The starting design is a nanobody directed at ribosomal silencing factor RsfS from Chloroflexota.

Target sequence: MLEHINNTTNNSASDAARLTLDVASEKNATDIILMDMRSVCSFTDYFVVATAESRRQMQALVDDIDDTLRKLGTKPNHIEGTTEGGWILLDYVDFIVHVFSPEERDNYQIERYWRNAPVIFKIQ

Starting nanobody: QVQLVESGGGLVQPGRSLRLSCAASGYTRPIPYMAWYRQAPGKQRELVASIFAGTLTDYADSVKGRFTISRDNGKNTVYLQMNSLKPEDTAVYYCNVRRHEYWGQGTQVTVSS

All structures and binding outcomes described here are computed predictions, not measurements. Residues are numbered sequentially along each chain, not by an antibody scheme.

In the nanobody's CDR2 loop, F52 sits among the target's F43, F47, W87, H98, I110 and W114, while L56 lies against target F43 and I96. The backbone of G54 hydrogen-bonds to target E80, and D58 to target S42. In CDR1, R29 reaches target E104 and N107, P32 meets target W87, Y108 and Y113, and Y33 rests on that same Y113, as does R99 of CDR3. Every swap is made in the nanobody, and each mutant is built from and compared with the best design so far.

What does R29→G, in CDR1, do to binding?

Prediction: It is predicted to weaken binding greatly. Arginine forms a salt bridge with target E104 and a hydrogen bond with target N107, whereas the glycine mutant cannot be placed reliably on the target. Losing those polar links, and perhaps loosening the loop, is the likely cause.

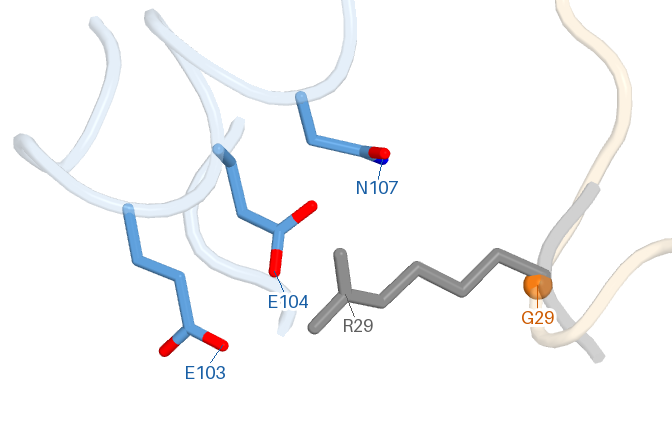
R29→G is overlaid on the earlier pose, with the old side chain in gray, the new residue in orange and target E103, E104 and N107 in blue. The close-ups each come from a single predicted structure, whose polar contacts are dashed; the text follows the consensus of the predictions, so the two can differ.

How does the design respond to F52→R in CDR2?

Prediction: The mutant is a far poorer predicted binder. Phenylalanine fills the largely aromatic pocket around target F43, F47 and W114, and with arginine no dependable binding mode emerges. Burying a charge among these nonpolar groups is probably too costly.

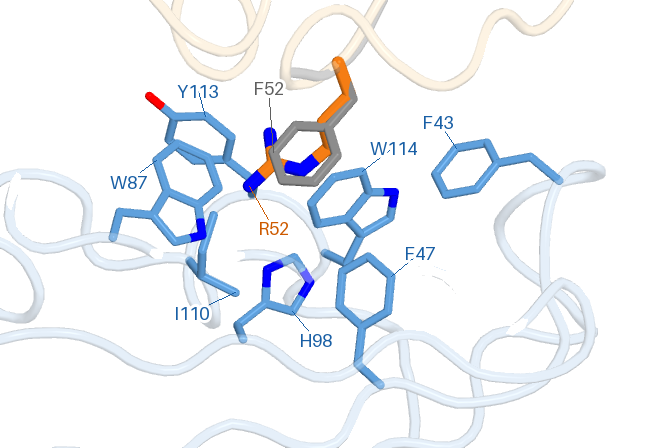
F52→R is overlaid on the earlier pose among target F43, F47, W87, H98, I110, Y113 and W114.

What happens when G54→L in CDR2 is paired with R99→K in CDR3?

Prediction: The pair is predicted to improve binding, and both swaps are carried forward. Leucine keeps the backbone hydrogen bond to target E80 and adds side-chain contact with it. Lysine, like arginine, lies against target Y113 and bonds to its backbone. The added packing is a plausible source of the gain, but neither swap is tested alone.

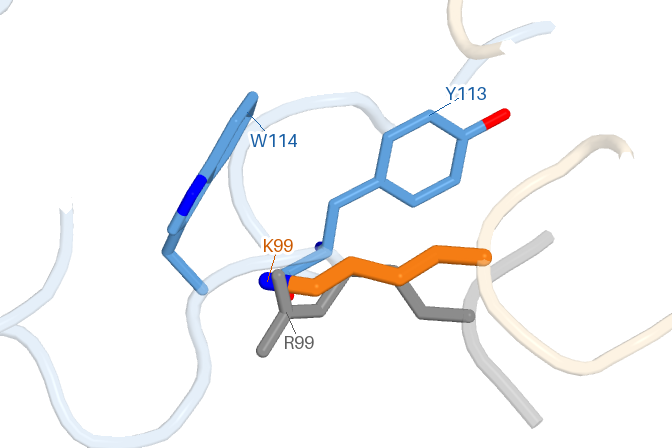
R99→K is shown beside target Y113 and W114.

What if the same positions change again, to L54→V and K99→N?

Prediction: These swaps are predicted to impair binding, so L54 and K99 stay. Valine still touches target E80, but the backbone hydrogen bond is gone, while asparagine keeps both kinds of contact with target Y113. A branch so close to the backbone may disturb the turn at 54, though the shorter, uncharged residue at 99 could also contribute.

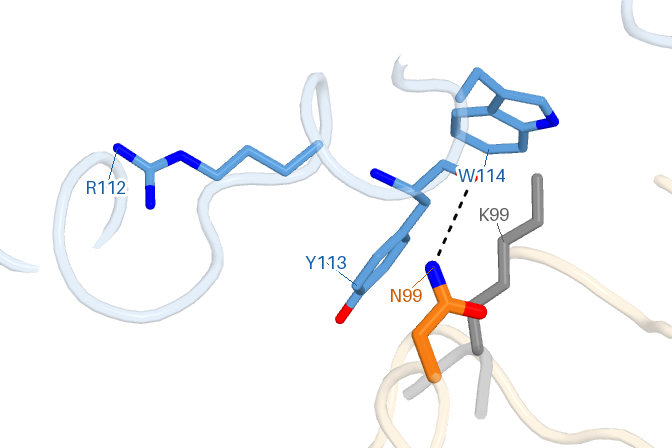
K99→N is shown with target R112, Y113 and W114.

How does L56→W, in CDR2, fare?

Prediction: It is a much poorer predicted binder. Leucine fits against target F43 and I96, but the tryptophan mutant has no well-defined position on the target. Both residues are hydrophobic, so the indole's bulk and shape are the likelier problem.

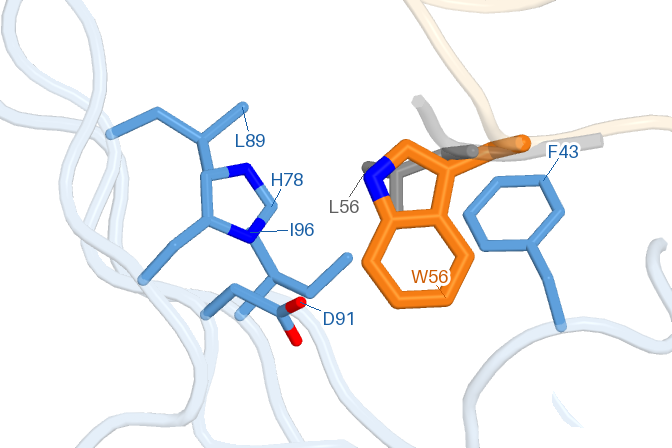
L56→W is shown near target F43, H78, L89, D91 and I96.

What about L56→K at the same site?

Prediction: Binding is predicted to weaken sharply. Leucine's contact with target F43 and I96 gives way to an uncertain complex. A charged amine probably suits this oily patch badly, even with the target's acidic D91 nearby.

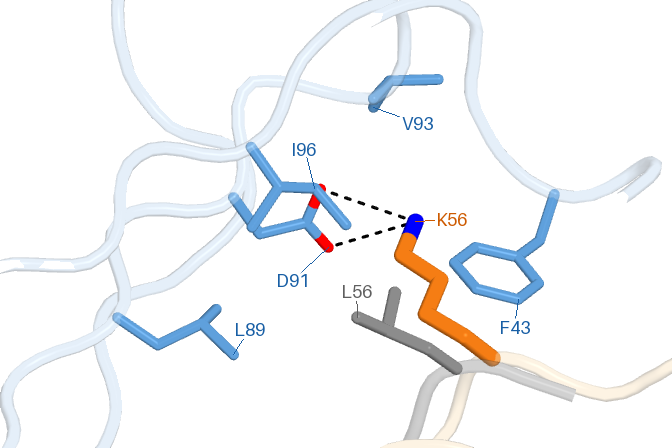
L56→K is shown near target F43, L89, D91, V93 and I96.

What follows from F52→N in CDR2?

Prediction: The swap is predicted to impair binding severely. In the best design so far, the phenyl ring touches its original pocket and also target Y113, but with asparagine the nanobody finds no convincing placement. A small neutral amide fails as a long charged side chain does, which suggests that the pocket needs nonpolar bulk.

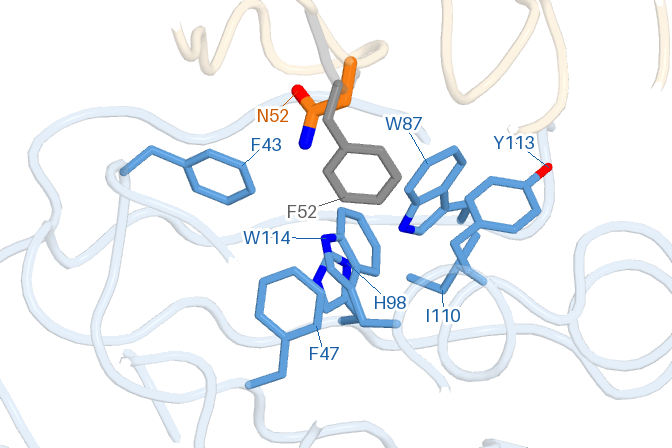
F52→N is overlaid on the earlier pose among target F43, F47, W87, H98, I110, Y113 and W114.

What is the effect of lengthening a CDR2 acid with D58→E?

Prediction: It is predicted to strengthen binding, and E58 is kept. Aspartate touches target S42 and hydrogen-bonds to its side chain and backbone. Glutamate preserves all of this and also lies against target C41 and F43. Its extra methylene appears to add packing without sacrificing the polar bonds.

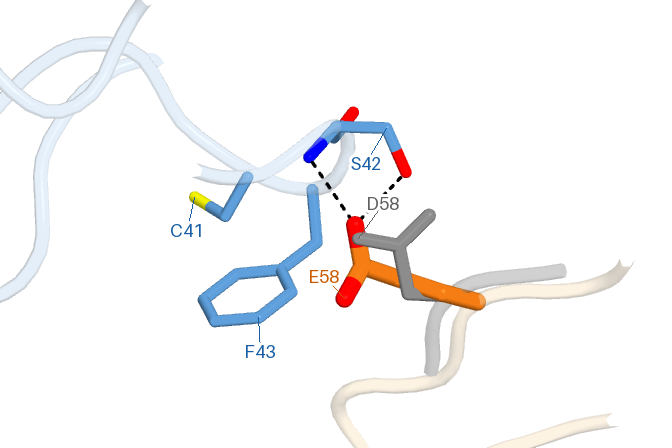
D58→E is shown with target C41, S42 and F43.

How does P32→F, in CDR1, affect the design?

Prediction: It makes a far poorer predicted binder. Proline sits against target W87, Y108 and Y113, whereas phenylalanine meets target E80, G81, W87 and L89 as the nanobody changes position. Binder R98 gains contact with target Y108, but binder R29 loses a salt bridge to target E103, Y33 leaves target Y113, and F52 leaves target I110. The rigid ring seems too large to fit without displacing its neighbours.

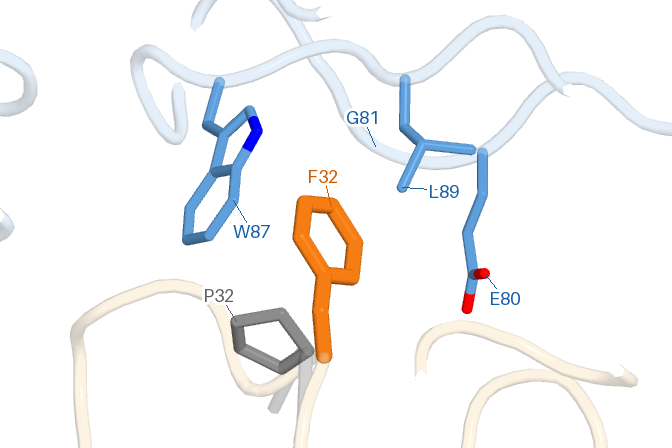
P32→F is shown with target E80, G81, W87 and L89, the old binder overlaid on the new pose.

What does P32→L do there?

Prediction: This mutant is a better predicted binder and becomes the best design so far. Leucine keeps proline's contacts with target W87 and Y108, though not Y113. The backbone of binder P30 gains a hydrogen bond to target Y108, and binder A53 now touches target W87, which binder F52 no longer does. Smaller and more adaptable than phenylalanine, leucine may let the loops settle more closely onto the target.

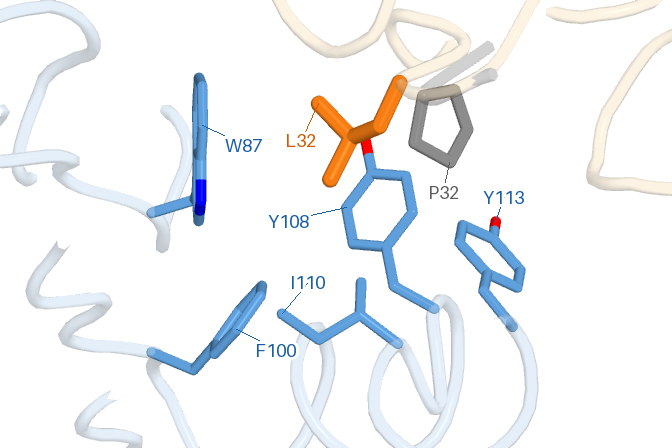
P32→L is shown among target W87, F100, Y108, I110 and Y113.

What results from combining Y33→K in CDR1 with L54→W in CDR2?

Prediction: The combination is predicted to weaken binding greatly. Beforehand, tyrosine rests on target Y113 and leucine engages target E80; afterwards, no trustworthy arrangement is found. Either the lost aromatic contact or crowding by tryptophan could be responsible, and the two cannot be separated.

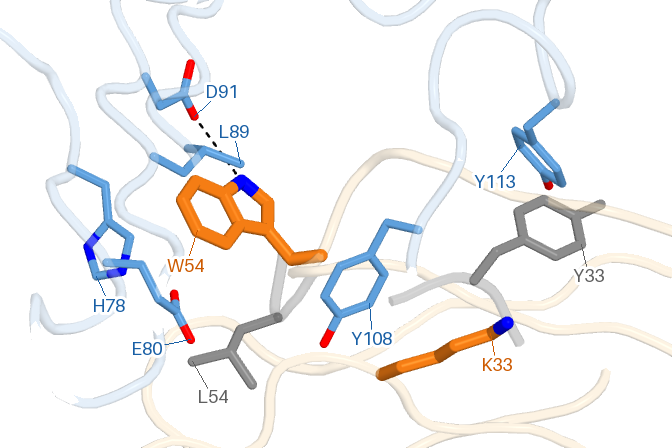
L54→W and Y33→K are shown with target H78, E80, L89, D91, Y108 and Y113.

What happens when A53→G removes a methyl group from CDR2?

Prediction: The swap is predicted to impair binding heavily. Alanine's methyl touches target W87, and without it the nanobody's placement becomes unreliable. Glycine may both leave a gap and make the loop too flexible.

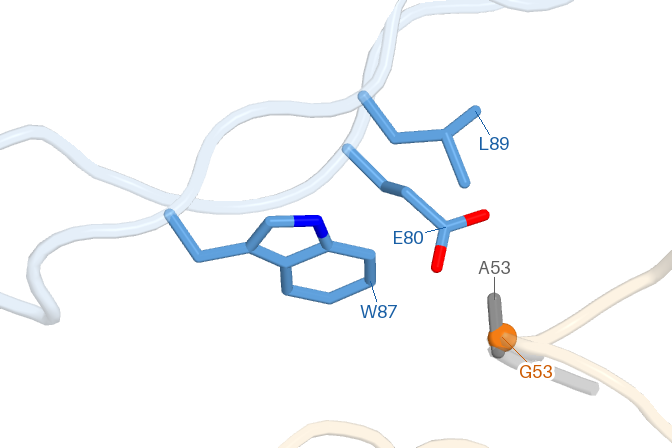
A53→G is shown beside target E80, W87 and L89.

And when A53→V enlarges that side chain?

Prediction: The result is a much poorer predicted binder. Valine could in principle offer target W87 more nonpolar surface than alanine, yet no clear binding mode appears. Together with the glycine mutant, this suggests a space sized for about a methyl group.

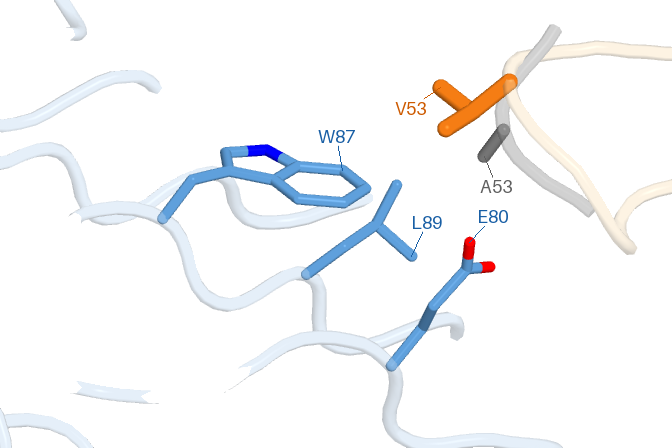
A53→V is shown beside target E80, W87 and L89.

How does exchanging isomers in CDR2, with L56→I, turn out?

Prediction: It is predicted to weaken binding by a wide margin. Isoleucine retains target F43 and I96 and adds L89 and D91, but the nanobody moves. Binder P30 gains packing with target N107 and Y108, and binder L32 with target Y113, while binder R29 loses its hold on target E104 and N107, salt bridge included. New contacts need not make up for those displaced. Alongside the tryptophan and lysine mutants, this implies that leucine's particular shape matters as well as its hydrophobicity.

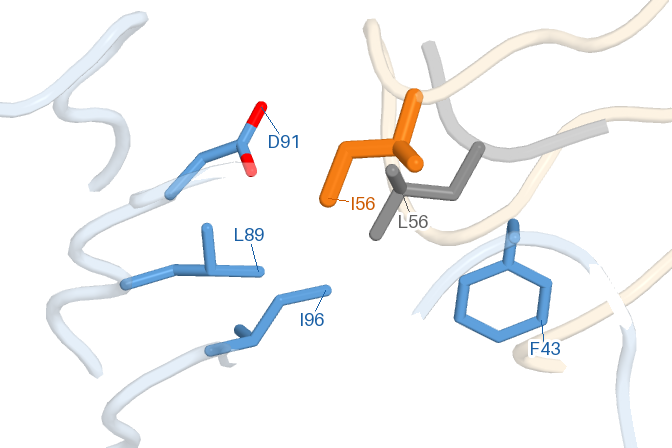
L56→I is shown with target F43, L89, D91 and I96.

What does Y27→L, in CDR1, do?

Prediction: Predicted binding is essentially unchanged, and the swap is not adopted. Tyrosine only grazes target N107, and leucine makes no lasting contact. The position is probably too peripheral to matter much.

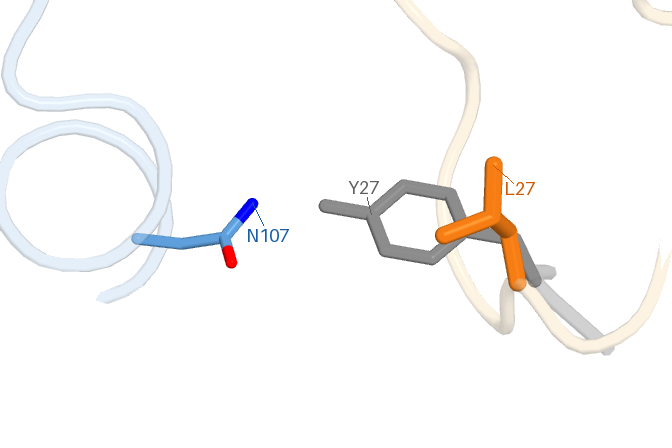
Y27→L is shown near target N107.

How do Y33→N in CDR1 and A53→Y in CDR2 behave together?

Prediction: They are predicted to impair binding severely. The original residues touch target Y113 and W87 respectively, while the mutant yields no credible complex. Tyrosine at 53 would plausibly overfill a site that does not tolerate valine, but losing the ring at 33 may matter too.

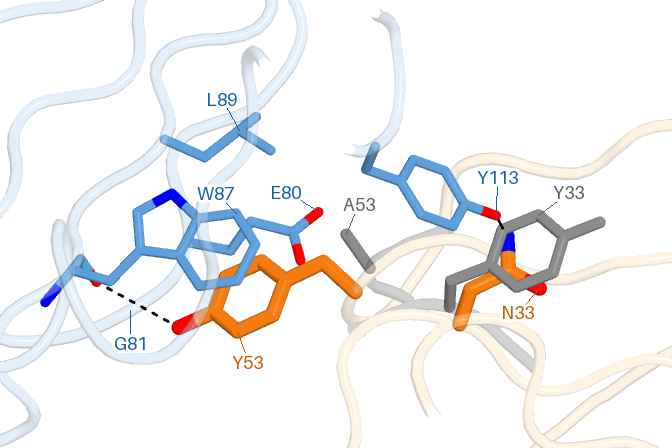
A53→Y and Y33→N are shown with target E80, G81, W87, L89 and Y113.

What comes of P30→L in CDR1 together with K99→Y in CDR3?

Prediction: This is a far poorer predicted binder. Leucine keeps proline's backbone hydrogen bond to target Y108. Tyrosine still touches target Y113 but lacks lysine's bond to its backbone. Binder Y33 and F52 also lose contact with target Y113, and binder E58 loses its bond to the backbone of target S42. A ring at 99 may disrupt the cluster around that target tyrosine, although a loop without proline's stiffness could share the blame.

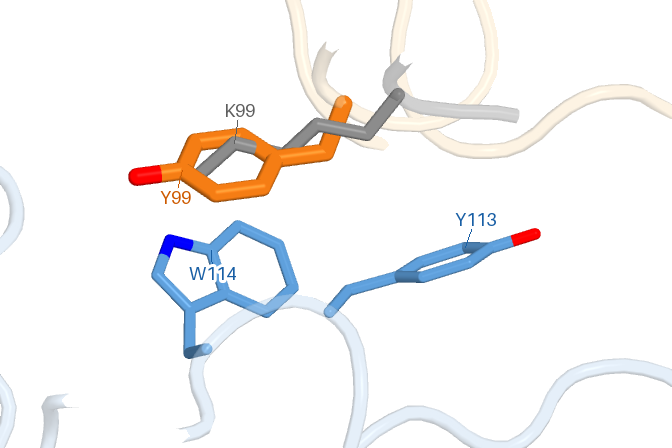
K99→Y is shown beside target Y113 and W114.

The best design overall carries P32→L, G54→L, D58→E and R99→K. It is a far better predicted binder than the starting nanobody, and its interface is modelled with confidence.

Final nanobody: QVQLVESGGGLVQPGRSLRLSCAASGYTRPILYMAWYRQAPGKQRELVASIFALTLTEYADSVKGRFTISRDNGKNTVYLQMNSLKPEDTAVYYCNVRKHEYWGQGTQVTVSS

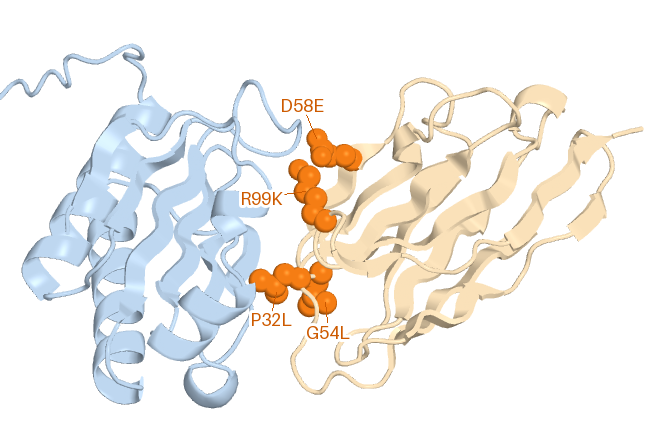
The whole final complex shows the target in pale blue and the binder in pale orange, with side chains that differ from the start as orange spheres.

For this target, the predictions favor a closely fitted nonpolar centre. Binder position 52 suits phenylalanine, in the pocket formed by target F43, F47, H98, I110, Y113 and W114. Around it, they favor alanine at 53 against target W87, leucine at 56 against target F43 and I96, and leucine at 32 against target W87 and Y108. Tyrosine at 33 and leucine at 54, touching target Y113 and E80 respectively, also belong to the favored design, though their support comes only from paired swaps.

At the rim, the predictions favor polar groups with enough reach: arginine at 29 for a salt bridge to target E104, glutamate at 58 for target S42, and probably a hydrogen-bond donor such as lysine at 99 for the backbone of target Y113. The binder's backbone at 30 and 54 bonds to target Y108 and E80, and binder R98 bonds to the backbone of target N107.

They disfavor polar or charged side chains in the nonpolar centre, large rings at 32 or 56, a larger or smaller residue at 53, and removal of the arginine at 29. Even a conservative swap, such as isoleucine at 56, can be costly in the predictions when it moves the nanobody away from its existing contacts.